A surface that mixes exposed hydrophobic side chains with charged ones sets a binder two tasks: to cover the nonpolar atoms, and to leave the polar groups with either a partner or access to water. The site considered here, on the protein with UniProt accession Q56419, was such a surface, and the binder was a helical miniprotein of 108 residues.

Target: MEGRTLEEVQEEVFKRHGVLVPKKELEDLAKALEEAGLLLTEKVEARLKEEEEKLKRERPMRLAGLSYPEGEREARAFLEAFRASYPGEGEEARVLLMPHLEPSRVPEVYGAALAALEKTPPPERIYLVGVAHRPLKEKAAALPVPFQTPFGPALPDLPALQALDALLPFELFNTPLAFREEHSLELPLFFLKGRFPEARVLPLLVARRSPELGEALKVVLRDFPGLLVLAVDLSHVGPRFGDTPLTRTLAEEARRRDLGFLERLAEGEPEAALAFLGANPTRIDGVEVVASLLPLLRERKGKVLAHRLDLEAPTLSAVGAGTLVL

Starting binder: GDLIERLEELAEEVIRYLKEHGEEELAREIEEQIKDIIEALKSGDTESAIEILTELAETIARVLHRLGAPEELVQKVAWLIMDVARALGMSPEQIYEIAKRFARAIER

The predicted pose of the binder on its target:
């Protein structure tokens, strides 16, 4: 509709329908549509402000009853079922890479994360770093409020968050609305809160590479020790992601890229892991998180516990998910 | 102006909790320290105000921990302290130090 003059609209109507609509009637219609659009914009803006104010006090569950059970008893049984789907043993993690993909699609990958948490001493706090799926005002953001879970609220570690904010060249608490529906925090948090009910949380999102975040976190983690969790998915392949239809060859290549990336991280070589992806282009949604956190990943050796390239039959596409301990 | 109002809000939250728990002498001491911050600000002595706030933050944290204060109150007080620190124009390093001292005192 935009980009046309009233005269052009009038001419087009005449060409198509043989009717010359008076300019006054077109002007009246244009004004009415503009006024309706302004009113809708005002209502949307008011609702967004209201939701933003609510998010300054707490972040409610959005995926209860959809991705995990709402009731605490059922939620605990859900955790045990996921642990059982991974028959192996974990290893202690100081850094845990885990997915944020729908849990039922990759149950053994989440099970491997639970196995790692079993071997990990209960931390005082968890640095939970997800991927922003909505724009942030800055490269990264945090929301310093309780996140609701079926196991009770995951309380923020406010002193650690304030210390982190003080070290950054931008305001850390910058985009509350981006957290409203952010599953990359909510889904891993369910598993983390279920295993570490007393741990406070630093809920962080990365939108773009932020070397400043990694340097600041290295300092904060020294003074405020805790578990670092990278809540990231791996390869995104197929038409849902603007790619060619998934073939066996493309799936094998995606699996190889995911494992090559994870193995280089496990050797303590995060720069090599990123360079490996540059030589083998793919859509991995966690790359900005890894690229931001290099100081925390260097020389930290570990193990890949699980990987799955999950096939999406309706879209002929796939998403990779993995569990890595460092 | 607005800084003094924030200091008074911080004082009110902490002092009310202390009085409810029978700590009236400590409440008086904290009230006095906040008055000292305000006096330093009125005389243009921002450095003294920062120094007093830094020590006060640790003292408040230690007291709230000793009394078993609810996490919601601890969070509100922590937020107010950091709001005051920012309004005082404290450097990033000074703000980091207050956050660290508060956290260590509240965890002990």
């Amino acid at each position: 509709m935009e980009g046309r003059t009233l005269e052009e609209v009038q001419e087009e109507v005449f060409k198509r329908h043989g009717v010359l609509v008076p300019k006054k009637e077109l002007e009246d219609l244009a004004k009415a549509l503009e006024e309706a659009g302004l009113l809708l914009t005002e209502k949307v803006e008011a609702r967004l402000k209201e939701e933003e104010e609510k998010l300054k006090r707490e972040r409610p569950m959005r995926l209860a009853g959809l991705s995990y059970p709402e009731g605490e008893r059922e939620a605990r049984a859900f955790l045990e079922a996921f642990r059982a789907s991974y028959p192996g043993e974990g290893e202690e993690a100081r850094v845990l890479l885990m997915p944020h993909l729908e849990p039922s699609r990759v149950p053994e990958v989440y099970g491997a994360a639970l196995a790692a948490l079993e071997k990990t001493p209960p931390p005082e706090r968890i640095y939970l770093v997800g991927v922003a799926h909505r724009p942030l005002k800055e490269k990264a953001a945090a929301l310093p409020v309780p996140f609701q879970t079926p196991f009770g609220p995951a309380l923020p570690d406010l002193p650690a968050l304030q210390a982190l904010d003080a070290l950054l060249p931008f305001e850390l608490f910058n985009t509350p609305l981006a957290f409203r529906e952010e599953h990359s925090l909510e889904l891993p948090l369910f598993f983390l809160k279920g295993r570490f009910p007393e741990a406070r949380v630093l809920p962080l999102l990365v939108a773009r590479r932020s070397p400043e975040l990694g340097e600041a976190l290295k300092v904060v983690l020294r003074d405020f020790p805790g578990l670092l969790v990278l809540a990231v998915d791996l390869s995104h392949v197929g038409p849902r992601f603007g790619d060619t239809p998934l073939t066996r060859t493309l799936a094998e290549e995606a699996r190889r890229r995911d494992l090559g990336f994870l193995e280089r991280l496990a050797e303590g070589e995060p720069e090599a892991a990123l360079a490996f992806l540059g030589a083998n282009p793919t859509r991995i949604d966690g790359v900005e998180v890894v690229a931001s956190l290099l100081p925390l990943l260097r020389e930290r050796k570990g193990k890949v516990l699980a990987h799955r390239l999950d096939l999406e039959a309706p879209t002929l596409s796939a998403v990779g998910a993995g569990t890595l301990v460092l | 102006g607005d800084l003094i109002e924030r200091l008074e809000e911080l004082a009110e939250e902490v002092i009310r909790y202390l009085k409810e728990h029978g700590e009236e002498e400590l409440a008086r001491e904290i009230e006095e320290q906040i008055k000292d911050i305000i006096e330093a600000l009125k005389s243009g002595d921002t450095e003294s105000a920062i120094e007093i706030l830094t020590e006060l933050a640790e003292t408040i944290a230690r007291v709230l921990h000793r009394l078993g204060a609810p996490e919601e109150l601890v969070q509100k007080v922590a937020w107010l302290i950091m709001d005051v620190a920012r309004a005082l124009g404290m450097s990033p390093e000074q703000i980091y130090e207050i956050a660290k001292r508060f956290a260590r005192a509240i965890e002990r």

All structures were computed, so every effect on binding is a prediction rather than a measurement.

The starting binder met the target with its fourth and fifth helices. From helix 4, Trp79 lay against target Pro144, Leu158, Gln162 and Phe173. From helix 5, Tyr96 rested on target Ala163, Leu167 and Val219 and hydrogen-bonded to Asp223. Each mutant was made from, and compared with, the best design so far, called the parent.

The substitutions Pro92→Met and Ala103→Trp, both in helix 5, reduced predicted binding. Pro92 had only grazed target Ala166, whereas Ala103 had sat against target Pro159 and Phe224. An indole may have been too large for that space, but the mutant could not be placed reliably on the target, so the cause remained uncertain. The parent was retained.

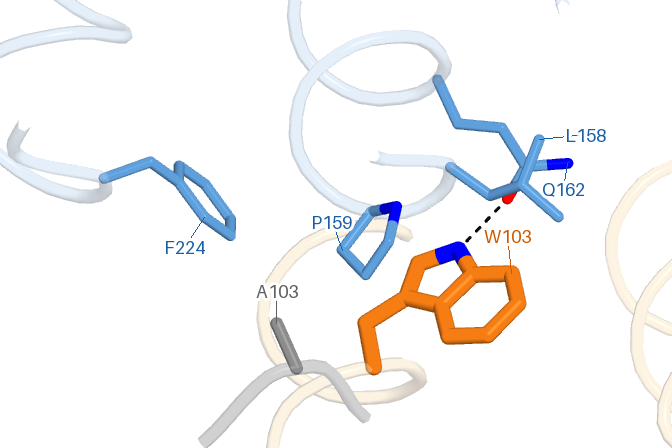
Ala103→Trp near target Leu158, Pro159, Gln162 and Phe224, with the old side chain gray, the new one orange and target residues blue. Only one of the repeated predictions is pictured each time, with dashes for its possible hydrogen bonds; the discussion ignores those that don't recur across predictions.

With Met82→Tyr and Asp83→Tyr in helix 4, predicted binding was greatly improved. Tyr82 kept the methionine's contact with target Gln162 and also reached Asp165, packing against it and forming a hydrogen bond. Nearby, binder Arg86 gained a salt bridge to target Glu171. Position 83 made no lasting contact in either form, so the likelier contributor was Tyr82, whose hydroxyl suits a carboxylate partner. This mutant became the parent.

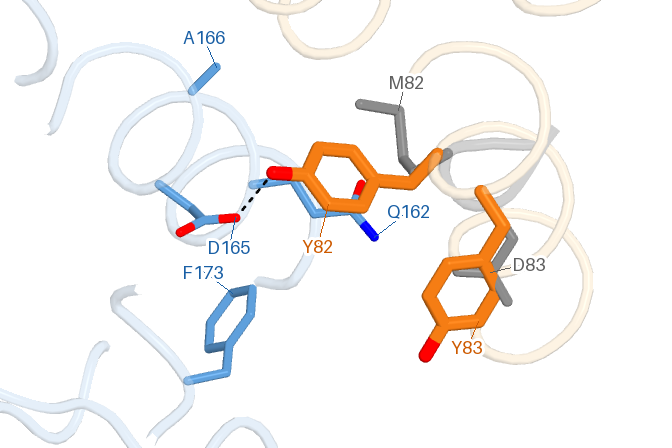
Met82→Tyr and Asp83→Tyr, with target Gln162, Asp165, Ala166 and Phe173.

Combining the reversion Tyr83→Asp with Ile95→Leu left predicted binding essentially unchanged. In helix 5, leucine only brushed target Ala166, on which isoleucine had rested, and position 83 still had no partner. The result suggested that Tyr83 was dispensable, but the parent was kept.

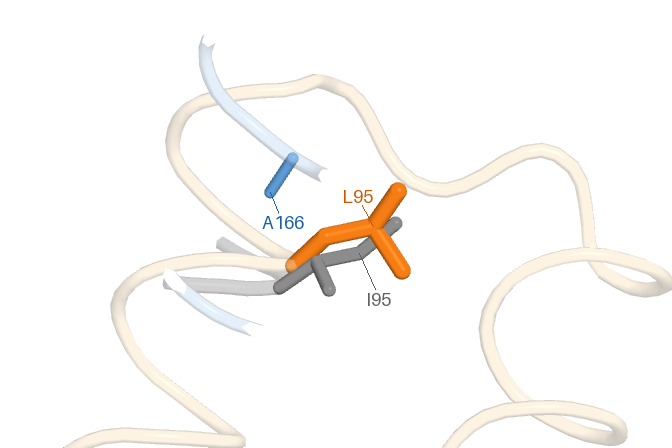
Ile95→Leu beside target Ala166.

The single substitution Ala78→Tyr, in helix 4, greatly reduced predicted binding and was discarded. The alanine backbone had hydrogen-bonded to target Gln162; the new ring lay instead across Leu158, Pro159 and Gln162. Meanwhile binder Trp79 lost target Phe173, and binder Tyr82 no longer packed against target Asp165. The added bulk probably made its own contacts at its neighbors' expense.

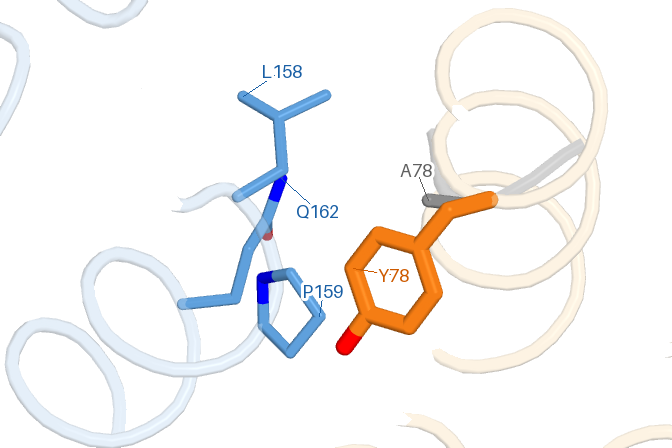
Ala78→Tyr with target Leu158, Pro159 and Gln162.

When Tyr83→Asp was paired with Ile98→Phe, predicted binding was greatly reduced. Neither position engaged the target before or after, although binder Arg104 lost its salt bridge to target Asp223. Phenylalanine may have disturbed the seating of helix 5, but the contacts did not explain so large an effect. The parent stood.

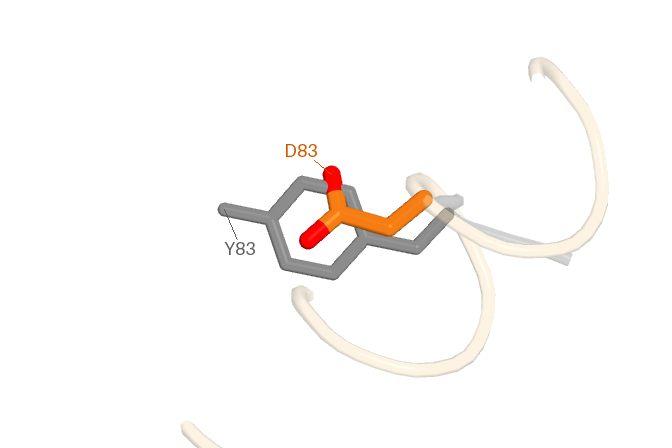
Tyr83→Asp, with no target residue near enough to be shown.

Tyr83→Asp together with Glu107→Trp improved predicted binding. Glu107, near the end of helix 5, had formed a salt bridge with target Arg125 but lay close to the like charges of Glu124 and Asp157. Tryptophan hydrogen-bonded to target Asp157 and lay against Pro159 and Arg200. Relief of repulsion and new packing could each have helped. Both substitutions were carried forward.

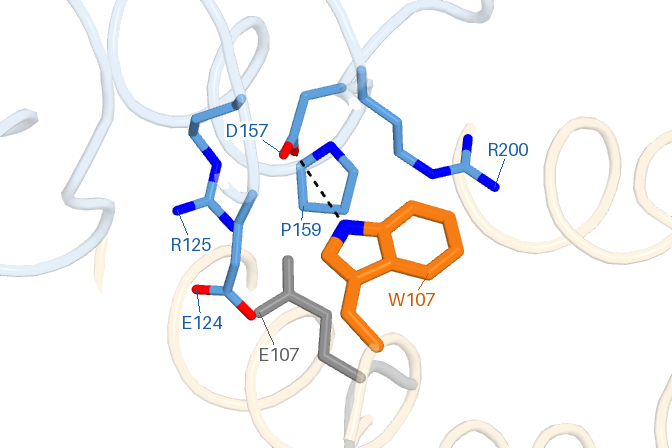
Glu107→Trp among target Glu124, Arg125, Asp157, Pro159 and Arg200.

A mutant bearing Asp83→Met and Trp107→Glu showed reduced predicted binding and was set aside. Met83, like the aspartate, found no steady partner. Glutamate formed salt bridges with target Arg125 and Arg200, but these apparently did not repay the loss of the indole contacts and the renewed approach to target Glu124 and Asp157.

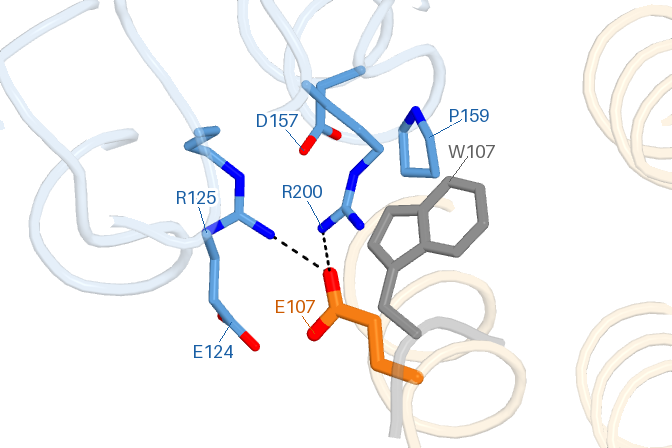
Trp107→Glu with target Glu124, Arg125, Asp157 and Arg200.

For Val74→Ile with Trp107→Glu, predicted binding was slightly reduced, and the parent remained. Position 74, in helix 4, stayed out of regular contact. Glu107 exchanged the tryptophan's interactions for a salt bridge to target Arg200, while lying near the acidic Glu124.

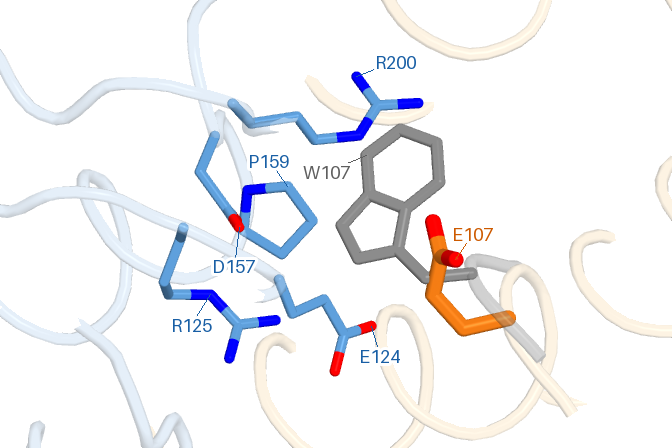
Trp107→Glu near target Glu124, Pro159 and Arg200.

Ile98→Met with Trp107→Glu reduced predicted binding, so neither was adopted. Residue 98 had no persistent target contact in either form, and the glutamate paired with target Arg125, again close to Glu124. The cost could not be divided between the substitutions.

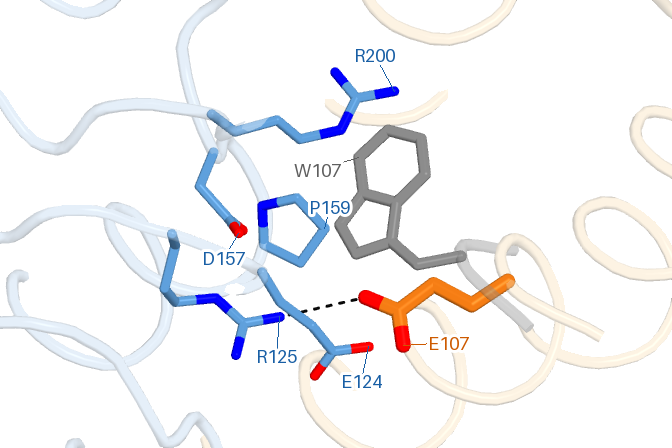
Trp107→Glu beside target Glu124, Arg125 and Asp157.

Introducing Ile95→Phe and Trp107→Glu greatly reduced predicted binding. Phe95 rested on target Ala166 as isoleucine had, but Glu107 held no steady contact, and the salt bridge from binder Arg86 to target Glu171 disappeared. The larger side chain at 95 may have shifted the binder, compounding the loss of tryptophan. This mutant was dropped.

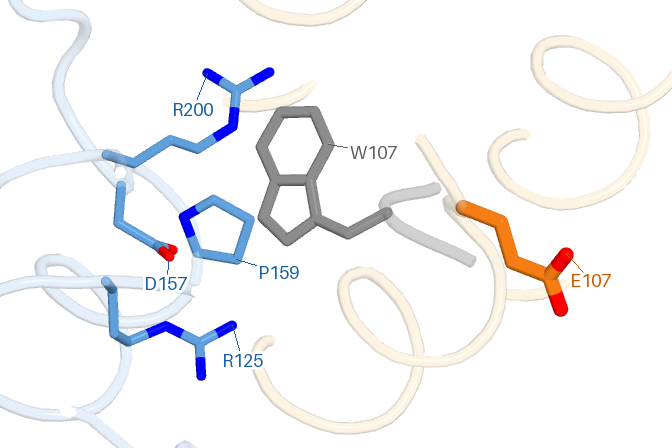
Trp107→Glu with target Arg125, Asp157, Pro159 and Arg200.

The serine substitutions Ala78→Ser, Ala99→Ser, Ala103→Ser and Trp107→Ser together improved predicted binding and gave a new parent. Ser78 stayed against target Leu158 and hydrogen-bonded to Gln162, as alanine had done through its backbone. Ser99 added target Pro159 to its contact with Ala163, and Ser103 kept target Pro159 and Phe224. Ser107 gave up the indole contacts and merely skimmed target Glu124. No single serine could be credited, but tryptophan was evidently not essential, and its earlier benefit may have come partly from removing a negative charge.

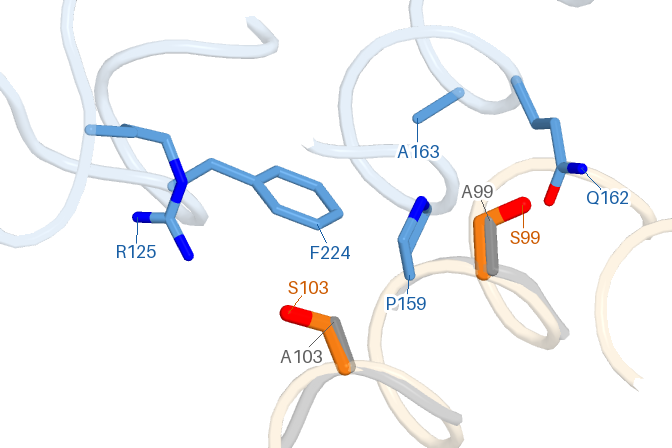
Ala99→Ser and Ala103→Ser, with target Pro159, Gln162, Ala163 and Phe224.

After Leu53→Phe, Gln75→Met and Ala87→Arg, predicted binding was about the same. In helix 4, Met75 extended the glutamine's contact with target Leu158 to Pro146 and Pro156, while positions 53 and 87 did not engage the target. The wider nonpolar contact brought no net gain in this combination, and the parent was kept.

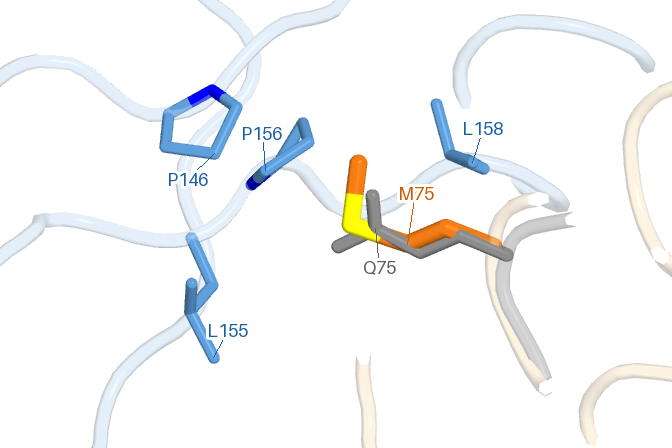
Gln75→Met among target Pro146, Leu155, Pro156 and Leu158.

Arg28→Glu in helix 2 and Val84→Ile in helix 4 left predicted binding effectively unaltered and were not retained. This was consistent with neither position making lasting contact with the target, before or after.

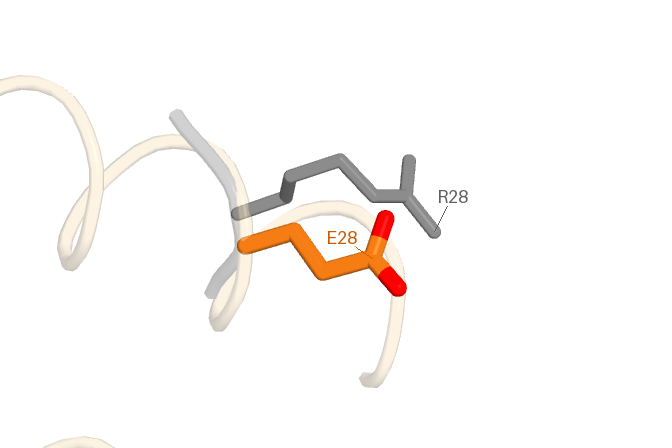
Arg28→Glu, with no target residue close enough to be drawn.

With Ser99→Thr, predicted binding was practically unchanged. Threonine kept target Pro159 and Ala163 and also reached Gln162, while binder Arg104 lost its salt bridge to target Asp223. An extra methyl group seemed to be tolerated without benefit, and the parent was retained.

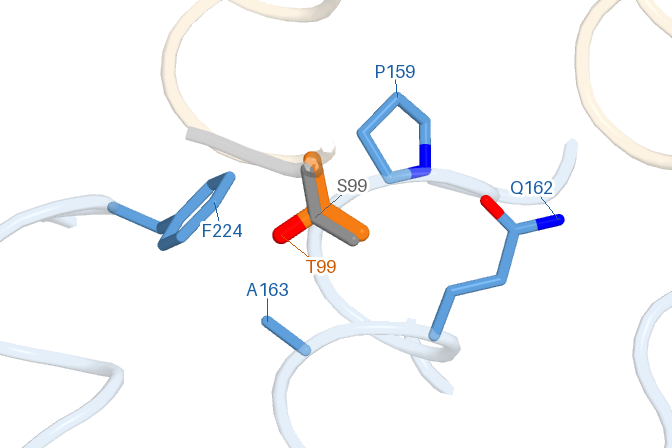
Ser99→Thr with target Pro159, Gln162, Ala163 and Phe224.

The serine-substituted parent stood as the best design overall, its predicted binding greatly improved over the start.

Final binder: GDLIERLEELAEEVIRYLKEHGEEELAREIEEQIKDIIEALKSGDTESAIEILTELAETIARVLHRLGAPEELVQKVSWLIYDVARALGMSPEQIYEISKRFSRAISR

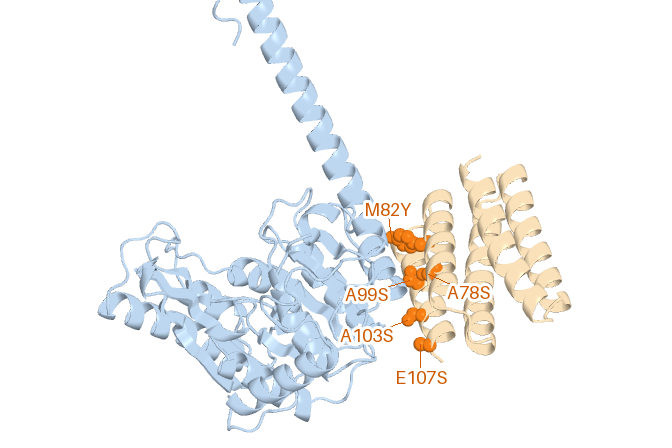
The final complex, with the target pale blue, the binder pale orange and side chains that differ from the start as orange spheres.

The predictions favored an interface carried by binder aromatics: Trp79 over target Pro144, Leu158 and Phe173; Tyr82 hydrogen-bonded to target Asp165; and Tyr96 against target Leu167, Val219 and Phe224, with a hydrogen bond to Asp223. Binder Arg86 and Arg104 complemented target Glu171 and Asp223. Small side chains were favored at binder positions 78, 99 and 103, facing the target stretch from Leu158 to Ala163, as were an aliphatic residue at 95 and an uncharged one at 107. The predictions disfavored tyrosine at 78 and, on the less direct evidence of combined substitutions, aromatic rings at 95, 98 or 103 and glutamate at 107.